# Minibinder designs against a cyanobacterial DDE transposase family protein

The starting design was a 92-residue helical minibinder that laid its second and third helices against a DDE transposase family protein from Cyanophyceae, possibly a single domain of it. The structures and binding outcomes described here were all computed, not measured.

Target sequence: MSDQSAQNDIRDRGDRSVEQWFICKRDTGICEIIKADNKESIANSVETWGGFASQGEAIAKRIGLIRAGKCQPL

Starting design: SEEELEEELEEELEELIEELFRERRELERYAREKSADRLERALERFKEIFERAVGVVAKMKEIPSRLIKALEQMAAIVYKYEKLVKELKAAQ

This is the structural model for those sequences.
């Protein structure tokens, strides 16, 4: 068994939960919800938030970003 | 069951969005009257309902696109009226 588990509370956190969904801001100001496996889309974004464990959490965050003026509504 | 929970969340979201539409009318009225204090109080009620609706969305597995669109409009309304309240107060 690896020592990693003892110090890696971190990992557990590893958590998996980390990464199902991201919000990626385009240079247009529109924020798209992107699945974590689309790494090119995420890497090419102007600004990124996430990951979120569920699409609902990502949608809720995007709505909050629109409220804050950080994203344009669709 | 999961299905029953999801239906309850959707019903709650629809109710909150209906409340937001009703409160929107108050925001529009106070904005026309240029009443900073009344607009600010109405906006605080609107924001409270809005935050509850956003919390419901975060728990849902599948959200009808019409409800997502409605909440995005409400988010833009919060942004707009927060700016207006600041402008009206600065003009006092």
């Amino acid at each position: 068994m690896s020592d990693q588990s003892a110090q890696n509370d971190i990992r557990d956190r590893g958590d998996r939960s980390v990464e199902q969904w991201f919000i990626c801001k385009r240079d247009t100001g529109i924020c798209e919800i992107i699945k974590a496996d689309n790494k090119e889309s995420i890497a090419n974004s102007v600004e990124t938030w996430g990951g979120f464990a569920s699409q609902g959490e990502a949608i809720a965050k995007r709505i909050g970003l629109i409220r804050a003026g950080k994203c344009q509504p669709l | 069951s999961e299905e029953e929970l999801e239906e309850e969340l959707e019903e709650e979201l629809e109710e909150l969005i209906e409340e937001l539409f009703r409160e929107r009318r108050e925001l529009e009225r106070y904005a026309r009257e240029k009443s900073a204090d009344r607009l600010e109080r109405a906006l605080e009620r609107f924001k409270e309902i809005f935050e509850r609706a956003v919390g419901v969305v975060a728990k849902m597995k599948e959200i009808p696109s019409r409800l997502i669109k409605a909440l995005e409009q409400m988010a833009a309304i919060v942004y707009k009226y927060e700016k207006l309240v600041k402008e009206l107060k600065a003009a006092q």

The binder covered a target helix bearing the nonpolar Ile59, Ala60, Ile63 and Ile66. Binder Glu72 formed a salt bridge with target Arg62, while Glu51 and Glu82 paired with target Arg67. Each design was compared with the parent sequence, the best one up to that point. Mutations always refer to the binder.

## F50Y+V54W+L71M

In helix 2, Phe50 lay against target Ile63 and Arg67, and Val54 against Ala60; Leu71 in helix 3 also met target Ile63. F50Y+V54W+L71M was a large predicted loss for binding. No reliable pose emerged, perhaps because the added bulk crowded a close-fitting nonpolar patch.

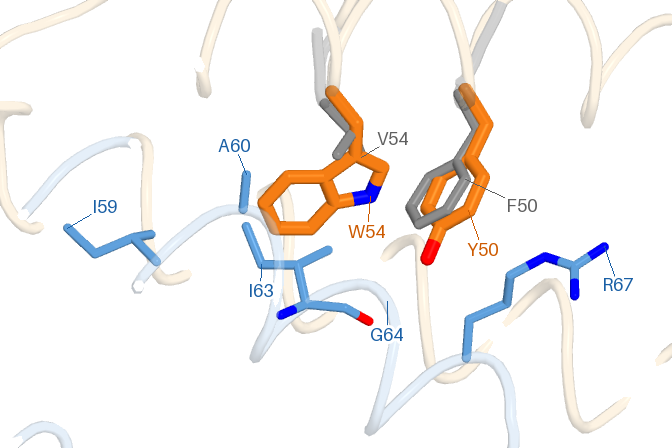
V54W and F50Y overlaid on the parent pose near target Ile59, Ala60, Ile63 and Arg67, with old side chains gray, new ones orange and target residues blue. Only one of the repeated predictions is pictured each time, with dashes for its possible hydrogen bonds; a bond that most other predictions lack is treated as absent in the text.

## K47E+I68K+E82R

Lys47 sat near the like charge of target Arg67, Glu82 paired with that arginine, and Ile68 rested on target Ile59. Introduced into this binder, the mutations were a major predicted setback. Lys68 still met Ile59, but Glu47 hardly reached Arg67, and Arg82 brought a positive charge beside it. Trading attraction for repulsion may have contributed.

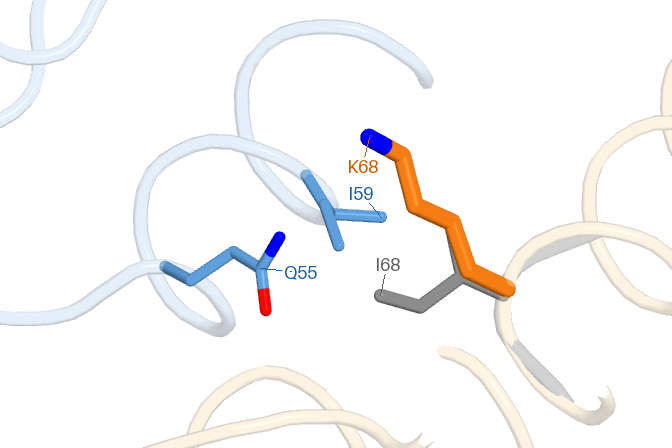
I68K near target Gln55 and Ile59, with the parent overlaid on the new pose.

## I68F+E72K+A75P

Along helix 3, Ile68 touched target Ile59, Glu72 met Arg62 and Ile66, and Ala75 nestled against Ile63, Ile66 and Arg67. Introducing these mutations lowered predicted affinity. The pose shifted: Phe68 added target Ile33, but Lys72 lost the salt bridge and Pro75 kept only Ile66. Proline lacks a backbone amide hydrogen and may have distorted the helix.

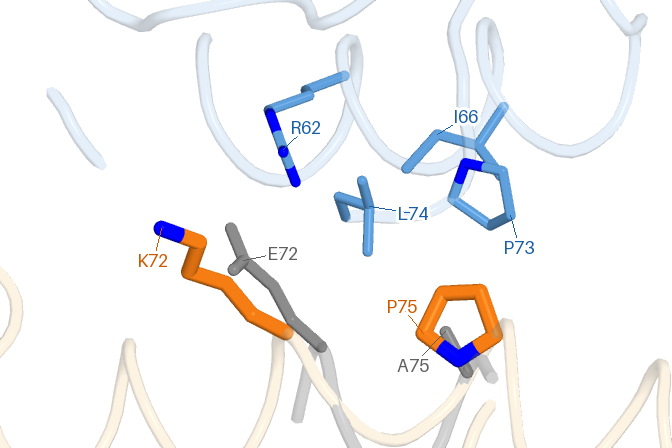
E72K and A75P near target Arg62, Ile66, Pro73 and Leu74, with the parent overlaid on the new pose.

## V57A+A58S+V78I

Val57 covered target Ile59 and Ala60, Ala58 touched Glu57, and Val78 leaned on Arg67. This variant's predicted affinity sank far below the parent's. All three new side chains only grazed the target, and binder Ala75 lost Ile66 and Arg67. Shrinking Val57 plausibly removed useful nonpolar packing.

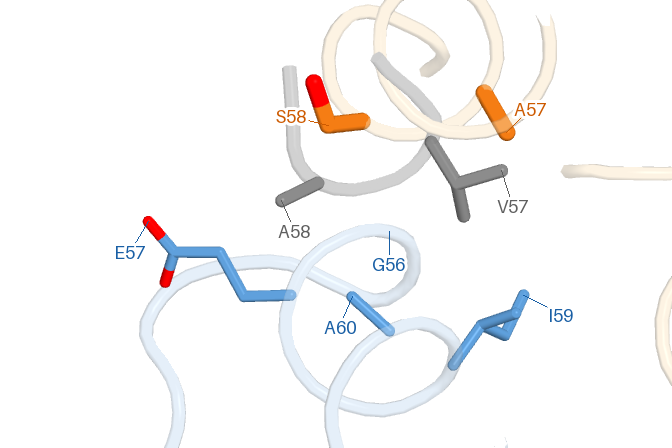
A58S and V57A beside target Gly56, Glu57, Ile59 and Ala60.

## I68L+E72Y+E82R

Ile68 contacted target Ile59, while Glu72 and Glu82 paired with target Arg62 and Arg67. Together, the mutations were a heavy predicted loss for binding. With no dependable pose, the cause was uncertain, though Arg82 could again have repelled Arg67 and tyrosine may have been too large at 72.

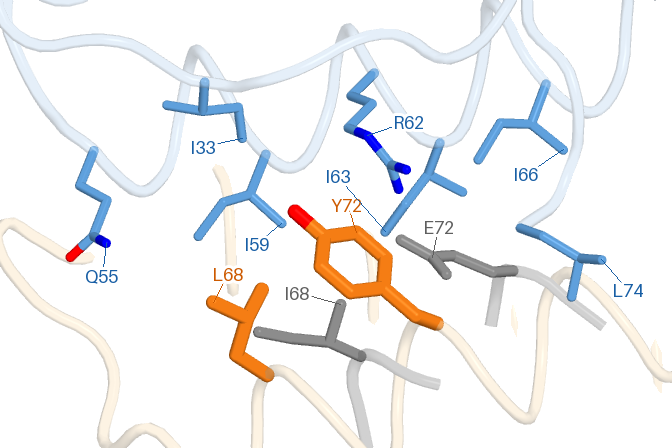
E72Y and I68L near target Ile59, Arg62, Ile66 and Leu74.

## E51D+E72V+Y79H

Glu51 paired with target Arg67, Glu72 met Arg62 and Ile66, and Tyr79 lay over Arg67, Ala68 and Gly69. In this binder, the set was a predicted improvement and became the parent sequence.

The shorter Asp51 kept its salt bridge. Val72 gave up Arg62 but packed against target Ile66 and Pro73, and binder Ala76 also reached Pro73. His79 hydrogen-bonded to the backbone of Arg67. The wider nonpolar contact and new hydrogen bond probably outweighed the lost ion pair, although no single mutation could be credited.

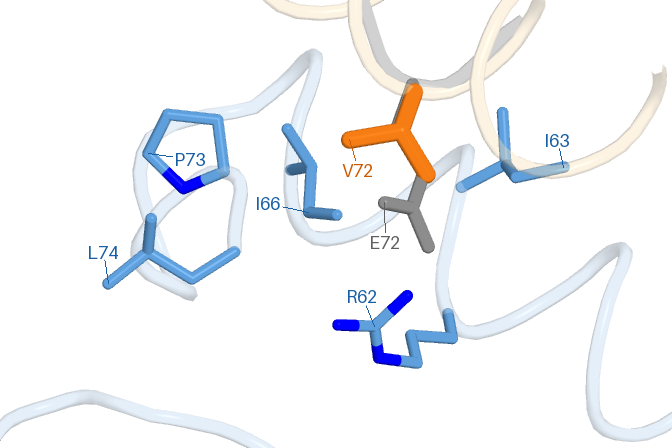
E72V among target Arg62, Ile63, Ile66, Pro73 and Leu74.

## F50W+V72F+E82I

Phe50 rested on target Ile63 and Arg67, Val72 on Ile66 and Pro73, and Glu82 paired with Arg67. Introducing the three mutations sharply lowered predicted affinity. The complex could not be modelled with confidence; two enlarged side chains may have held the helices off the target.

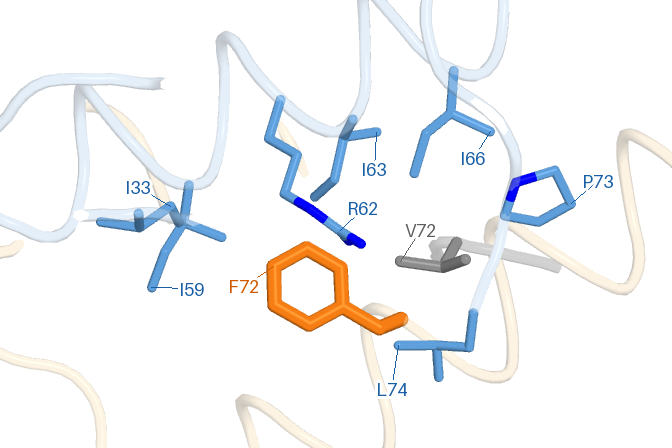
V72F near target Arg62, Ile66, Pro73 and Leu74.

## D51N+A58R+A75K

Asp51 paired with target Arg67, Ala58 touched Glu57, and Ala75 sat against Ile63, Ile66 and Arg67. The variant's computed affinity fell well below the parent's. No trustworthy pose was found. Removing an acid and forcing lysine into a snug site, both beside Arg67, were plausible causes.

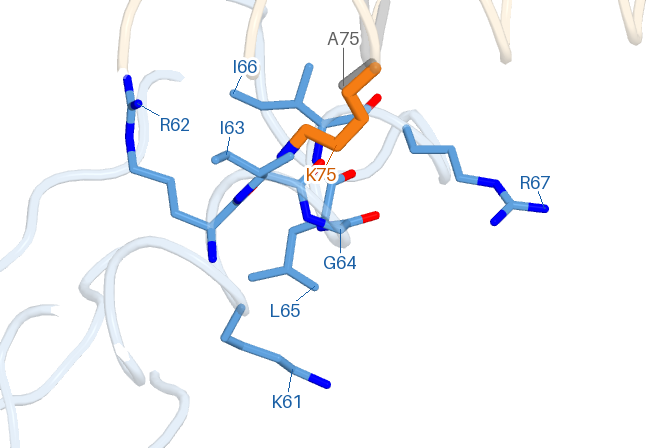
A75K overlaid on the parent pose near target Arg62, Ile63, Ile66 and Arg67.

## V54I+I68M+E82F

Val54 touched target Ala60, Ile68 touched Ile59, and Glu82 paired with Arg67. This combination was a large predicted loss for binding. It yielded no reliable pose, so contacts could not explain why, even with two fairly conservative substitutions.

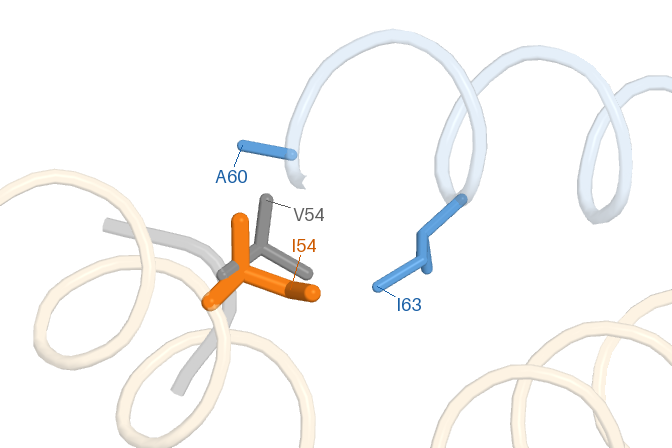
V54I beside target Ala60 and Ile63.

## V57Q+V72I+E82L

Val57 lay on target Ile59 and Ala60, Val72 on Ile66 and Pro73, and Glu82 paired with Arg67. Introduced together, the mutations were a predicted setback. Ile72 kept both contacts, Leu82 made no lasting one, and Gln57 exchanged Ala60 for a hydrogen bond to the backbone of target Gly56. That bond apparently did not repay the lost packing and charge pairing.

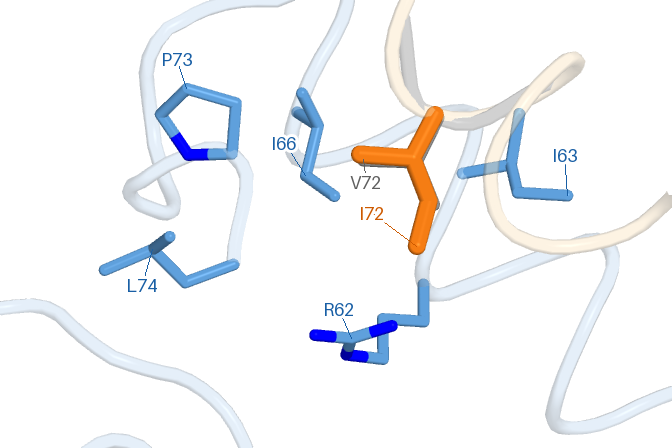
V72I among target Arg62, Ile63, Ile66, Pro73 and Leu74.

## A58K+I63L+H79W

Ala58 touched target Glu57, the binder's loop residue Ile63 brushed Gly56 and Ile59, and His79 bonded to the Arg67 backbone. Introducing these mutations kept predicted affinity about level, and the parent was retained. Lys58 met target Ala60, while Leu63 packed against Ile59 and made a backbone hydrogen bond to Gln55. Trp79 lost the histidine's bond, and Glu82 its salt bridge. Gains near the loop may have offset losses around Arg67.

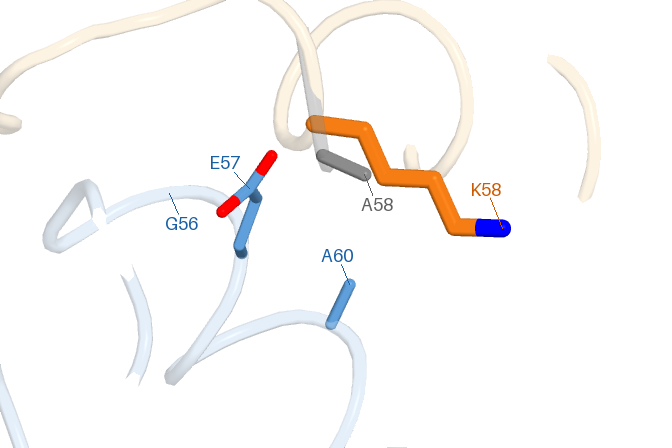
A58K beside target Gly56, Glu57 and Ala60.

## F50Y+A76P+E82G

Phe50 met target Ile63 and Arg67, Ala76 touched Pro73, and Glu82 paired with Arg67. The variant's predicted affinity dropped far below the parent's. Tyr50 and Pro76 kept their partners, but Gly82 had none, and binder Ala75 lost target Ile63 and Arg67. Proline and glycine both disfavor helices and may have unsettled helix 3.

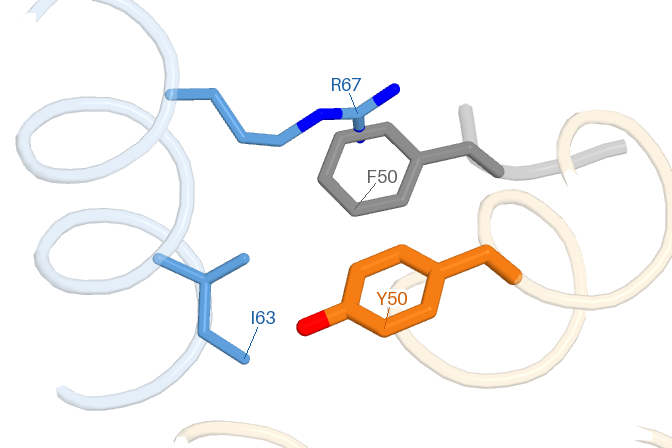
F50Y against target Ile63 and Arg67.

## V54T+A58G+A75L

Val54 touched target Ala60, Ala58 touched Glu57, and Ala75 fitted against Ile63, Ile66 and Arg67. The trio was a severe predicted loss for binding. Thr54 kept Ala60, but Gly58 only skimmed the surface, Leu75 lost target Ile63, and Val72 lost Ile66. Leucine may have wedged helix 3 away.

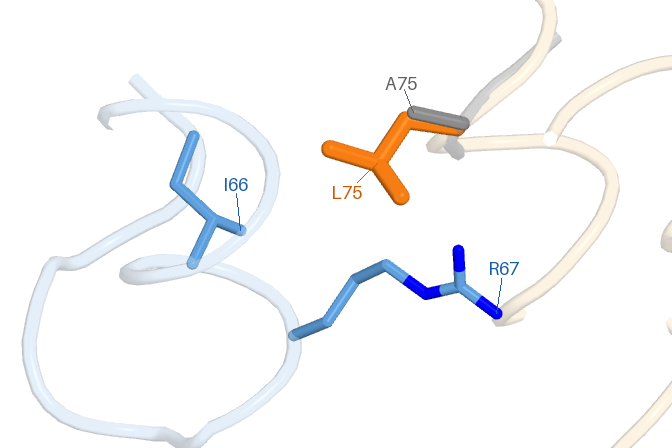
A75L near target Ile66 and Arg67, with the parent overlaid on the new pose.

## I63V+A75G+H79R

Binder Ile63 brushed target Gly56 and Ile59, Ala75 met target Ile63, Ile66 and Arg67, and His79 bonded to the Arg67 backbone. In this binder, the mutations were a major predicted setback. Val63 packed against Ile59, but Gly75 and Arg79 made only glancing contacts. Losing alanine's methyl group and histidine's hydrogen bond probably loosened helix 3.

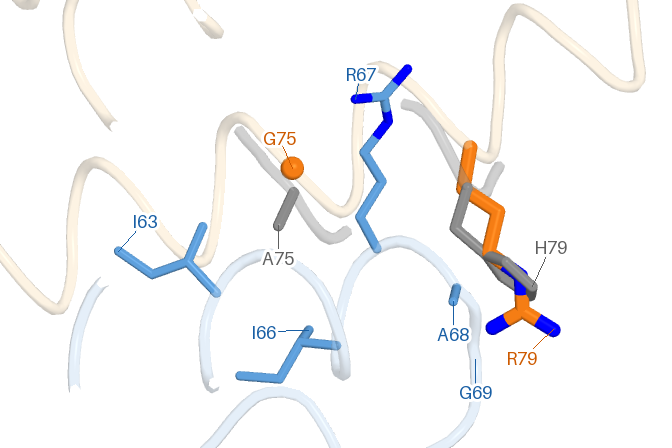
H79R and A75G near target Ile63, Ile66, Arg67 and Gly69.

## I63V+V78E+E82W

Binder Ile63 lightly touched target Gly56 and Ile59, Val78 leaned on Arg67, and Glu82 paired with it. Introducing these mutations raised predicted affinity, and the design became the parent sequence.

Val63 packed against Ile59, and Glu78 took over the salt bridge to Arg67, while Trp82 made no persistent contact. Binder Lys47 no longer sat near Arg67, and Ala75 lost target Ile63. Every earlier design replacing Glu82 had fared worse, but none had formed a substitute bridge. Moving the acid one helical turn may therefore have helped, though its effect was not isolated.

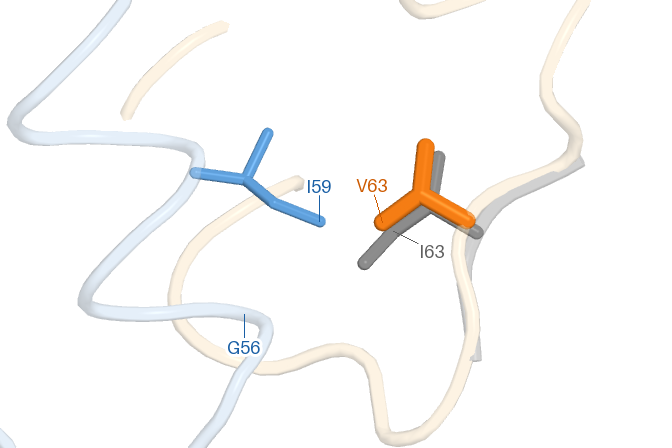
I63V beside target Gly56 and Ile59.

## V54Y+A75E+H79W

Val54 touched target Ala60, Ala75 met Ile66 and Arg67, and His79 bonded to the Arg67 backbone. This variant's predicted affinity sank far below the parent's. Tyr54 spread over target Ile59, Ala60 and Ile63, Glu75 paired with Arg62, and Trp79 moved to Ile66 and Pro73. However, Phe50, Val57 and Val72 each lost a partner, suggesting that the larger side chains displaced better-fitting contacts.

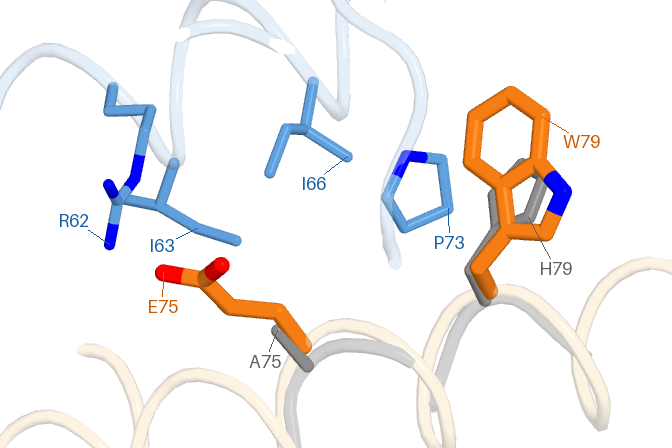
A75E and H79W near target Arg62, Ile63, Ile66 and Pro73, with the parent overlaid on the new pose.

## V54A+M60Q+I68K

Val54 rested on target Ala60, loop residue Met60 grazed Gly56, and Ile68 touched Ile59. The combination was predicted to be roughly binding-neutral, and the parent stayed. Ala54 only brushed Ala60, Gln60 remained peripheral, and Lys68 still met Ile59, presumably through its aliphatic stem. This suggested that I68K was not the main problem in K47E+I68K+E82R.

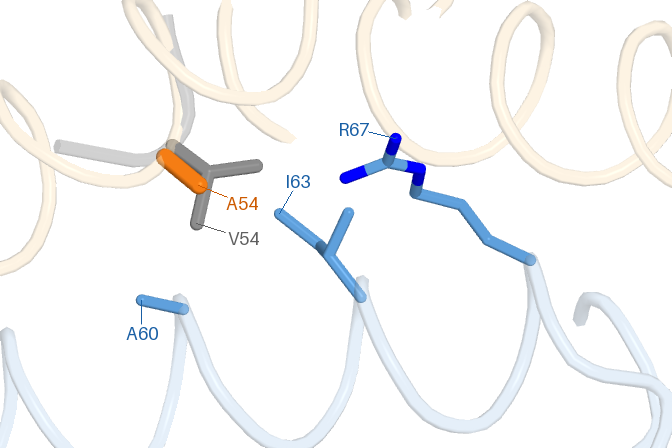
V54A near target Ala60, Ile63 and Arg67.

## A58D+E78V+H79L

Ala58 touched target Glu57, Glu78 paired with Arg67, and His79 bonded to that arginine's backbone. Introduced into this binder, the mutations were a large predicted setback. Asp58 faced the like charge of Glu57, Val78 touched Arg67 without a salt bridge, and Leu79 lost the hydrogen bond. With Trp82 in place, helix 3 had no acid paired with Arg67, which probably added to the loss.

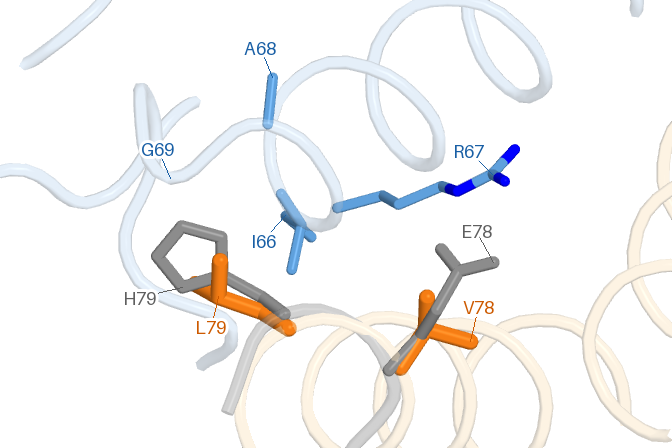
H79L and E78V near target Ile66, Arg67, Ala68 and Gly69.

## What the predictions favor

The best design carried E51D+I63V+E72V+V78E+Y79H+E82W. It was predicted to bind far better than the starting design, with a confidently modelled interface.

Final design: SEEELEEELEEELEELIEELFRERRELERYAREKSADRLERALERFKEIFDRAVGVVAKMKEVPSRLIKALVQMAAIEHKYWKLVKELKAAQ

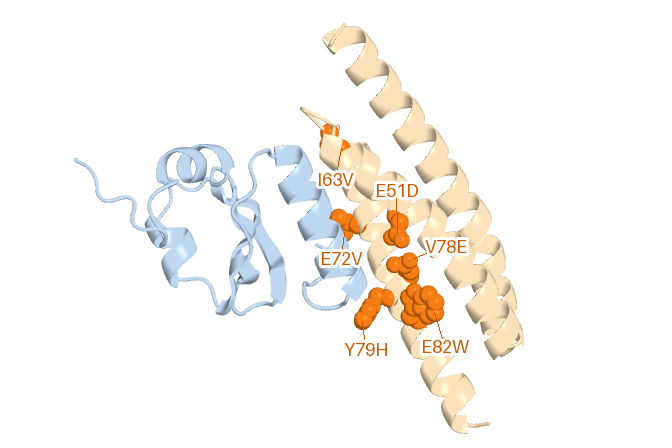
The final complex, with the target pale blue, the binder pale orange and side chains that differ from the start as orange spheres.

Because mutations came in groups, preferences at individual positions were inferred. The predictions favored close nonpolar packing along the target helix: binder Phe50 and Leu71 on target Ile63, Val57 and Val63 on target Ile59, and Val72 and Ala76 on target Pro73, with Val72 also covering Ile66. Position 54, facing target Ala60, suited valine or alanine, and position 68 accepted isoleucine or lysine. Every design replacing Ala75, which sat against target Ile66 and Arg67, fared worse.

Target Arg67 was the polar anchor. The predictions favored an acid from each helix, best seen with Asp51 and Glu78, and His79 bonding to its backbone. A salt bridge to target Arg62 appeared dispensable. They disfavored designs with larger rings at 50, aromatics at 54 or 72, proline or glycine in the contacting helices, new positive charge beside target Arg67, or an acid facing target Glu57.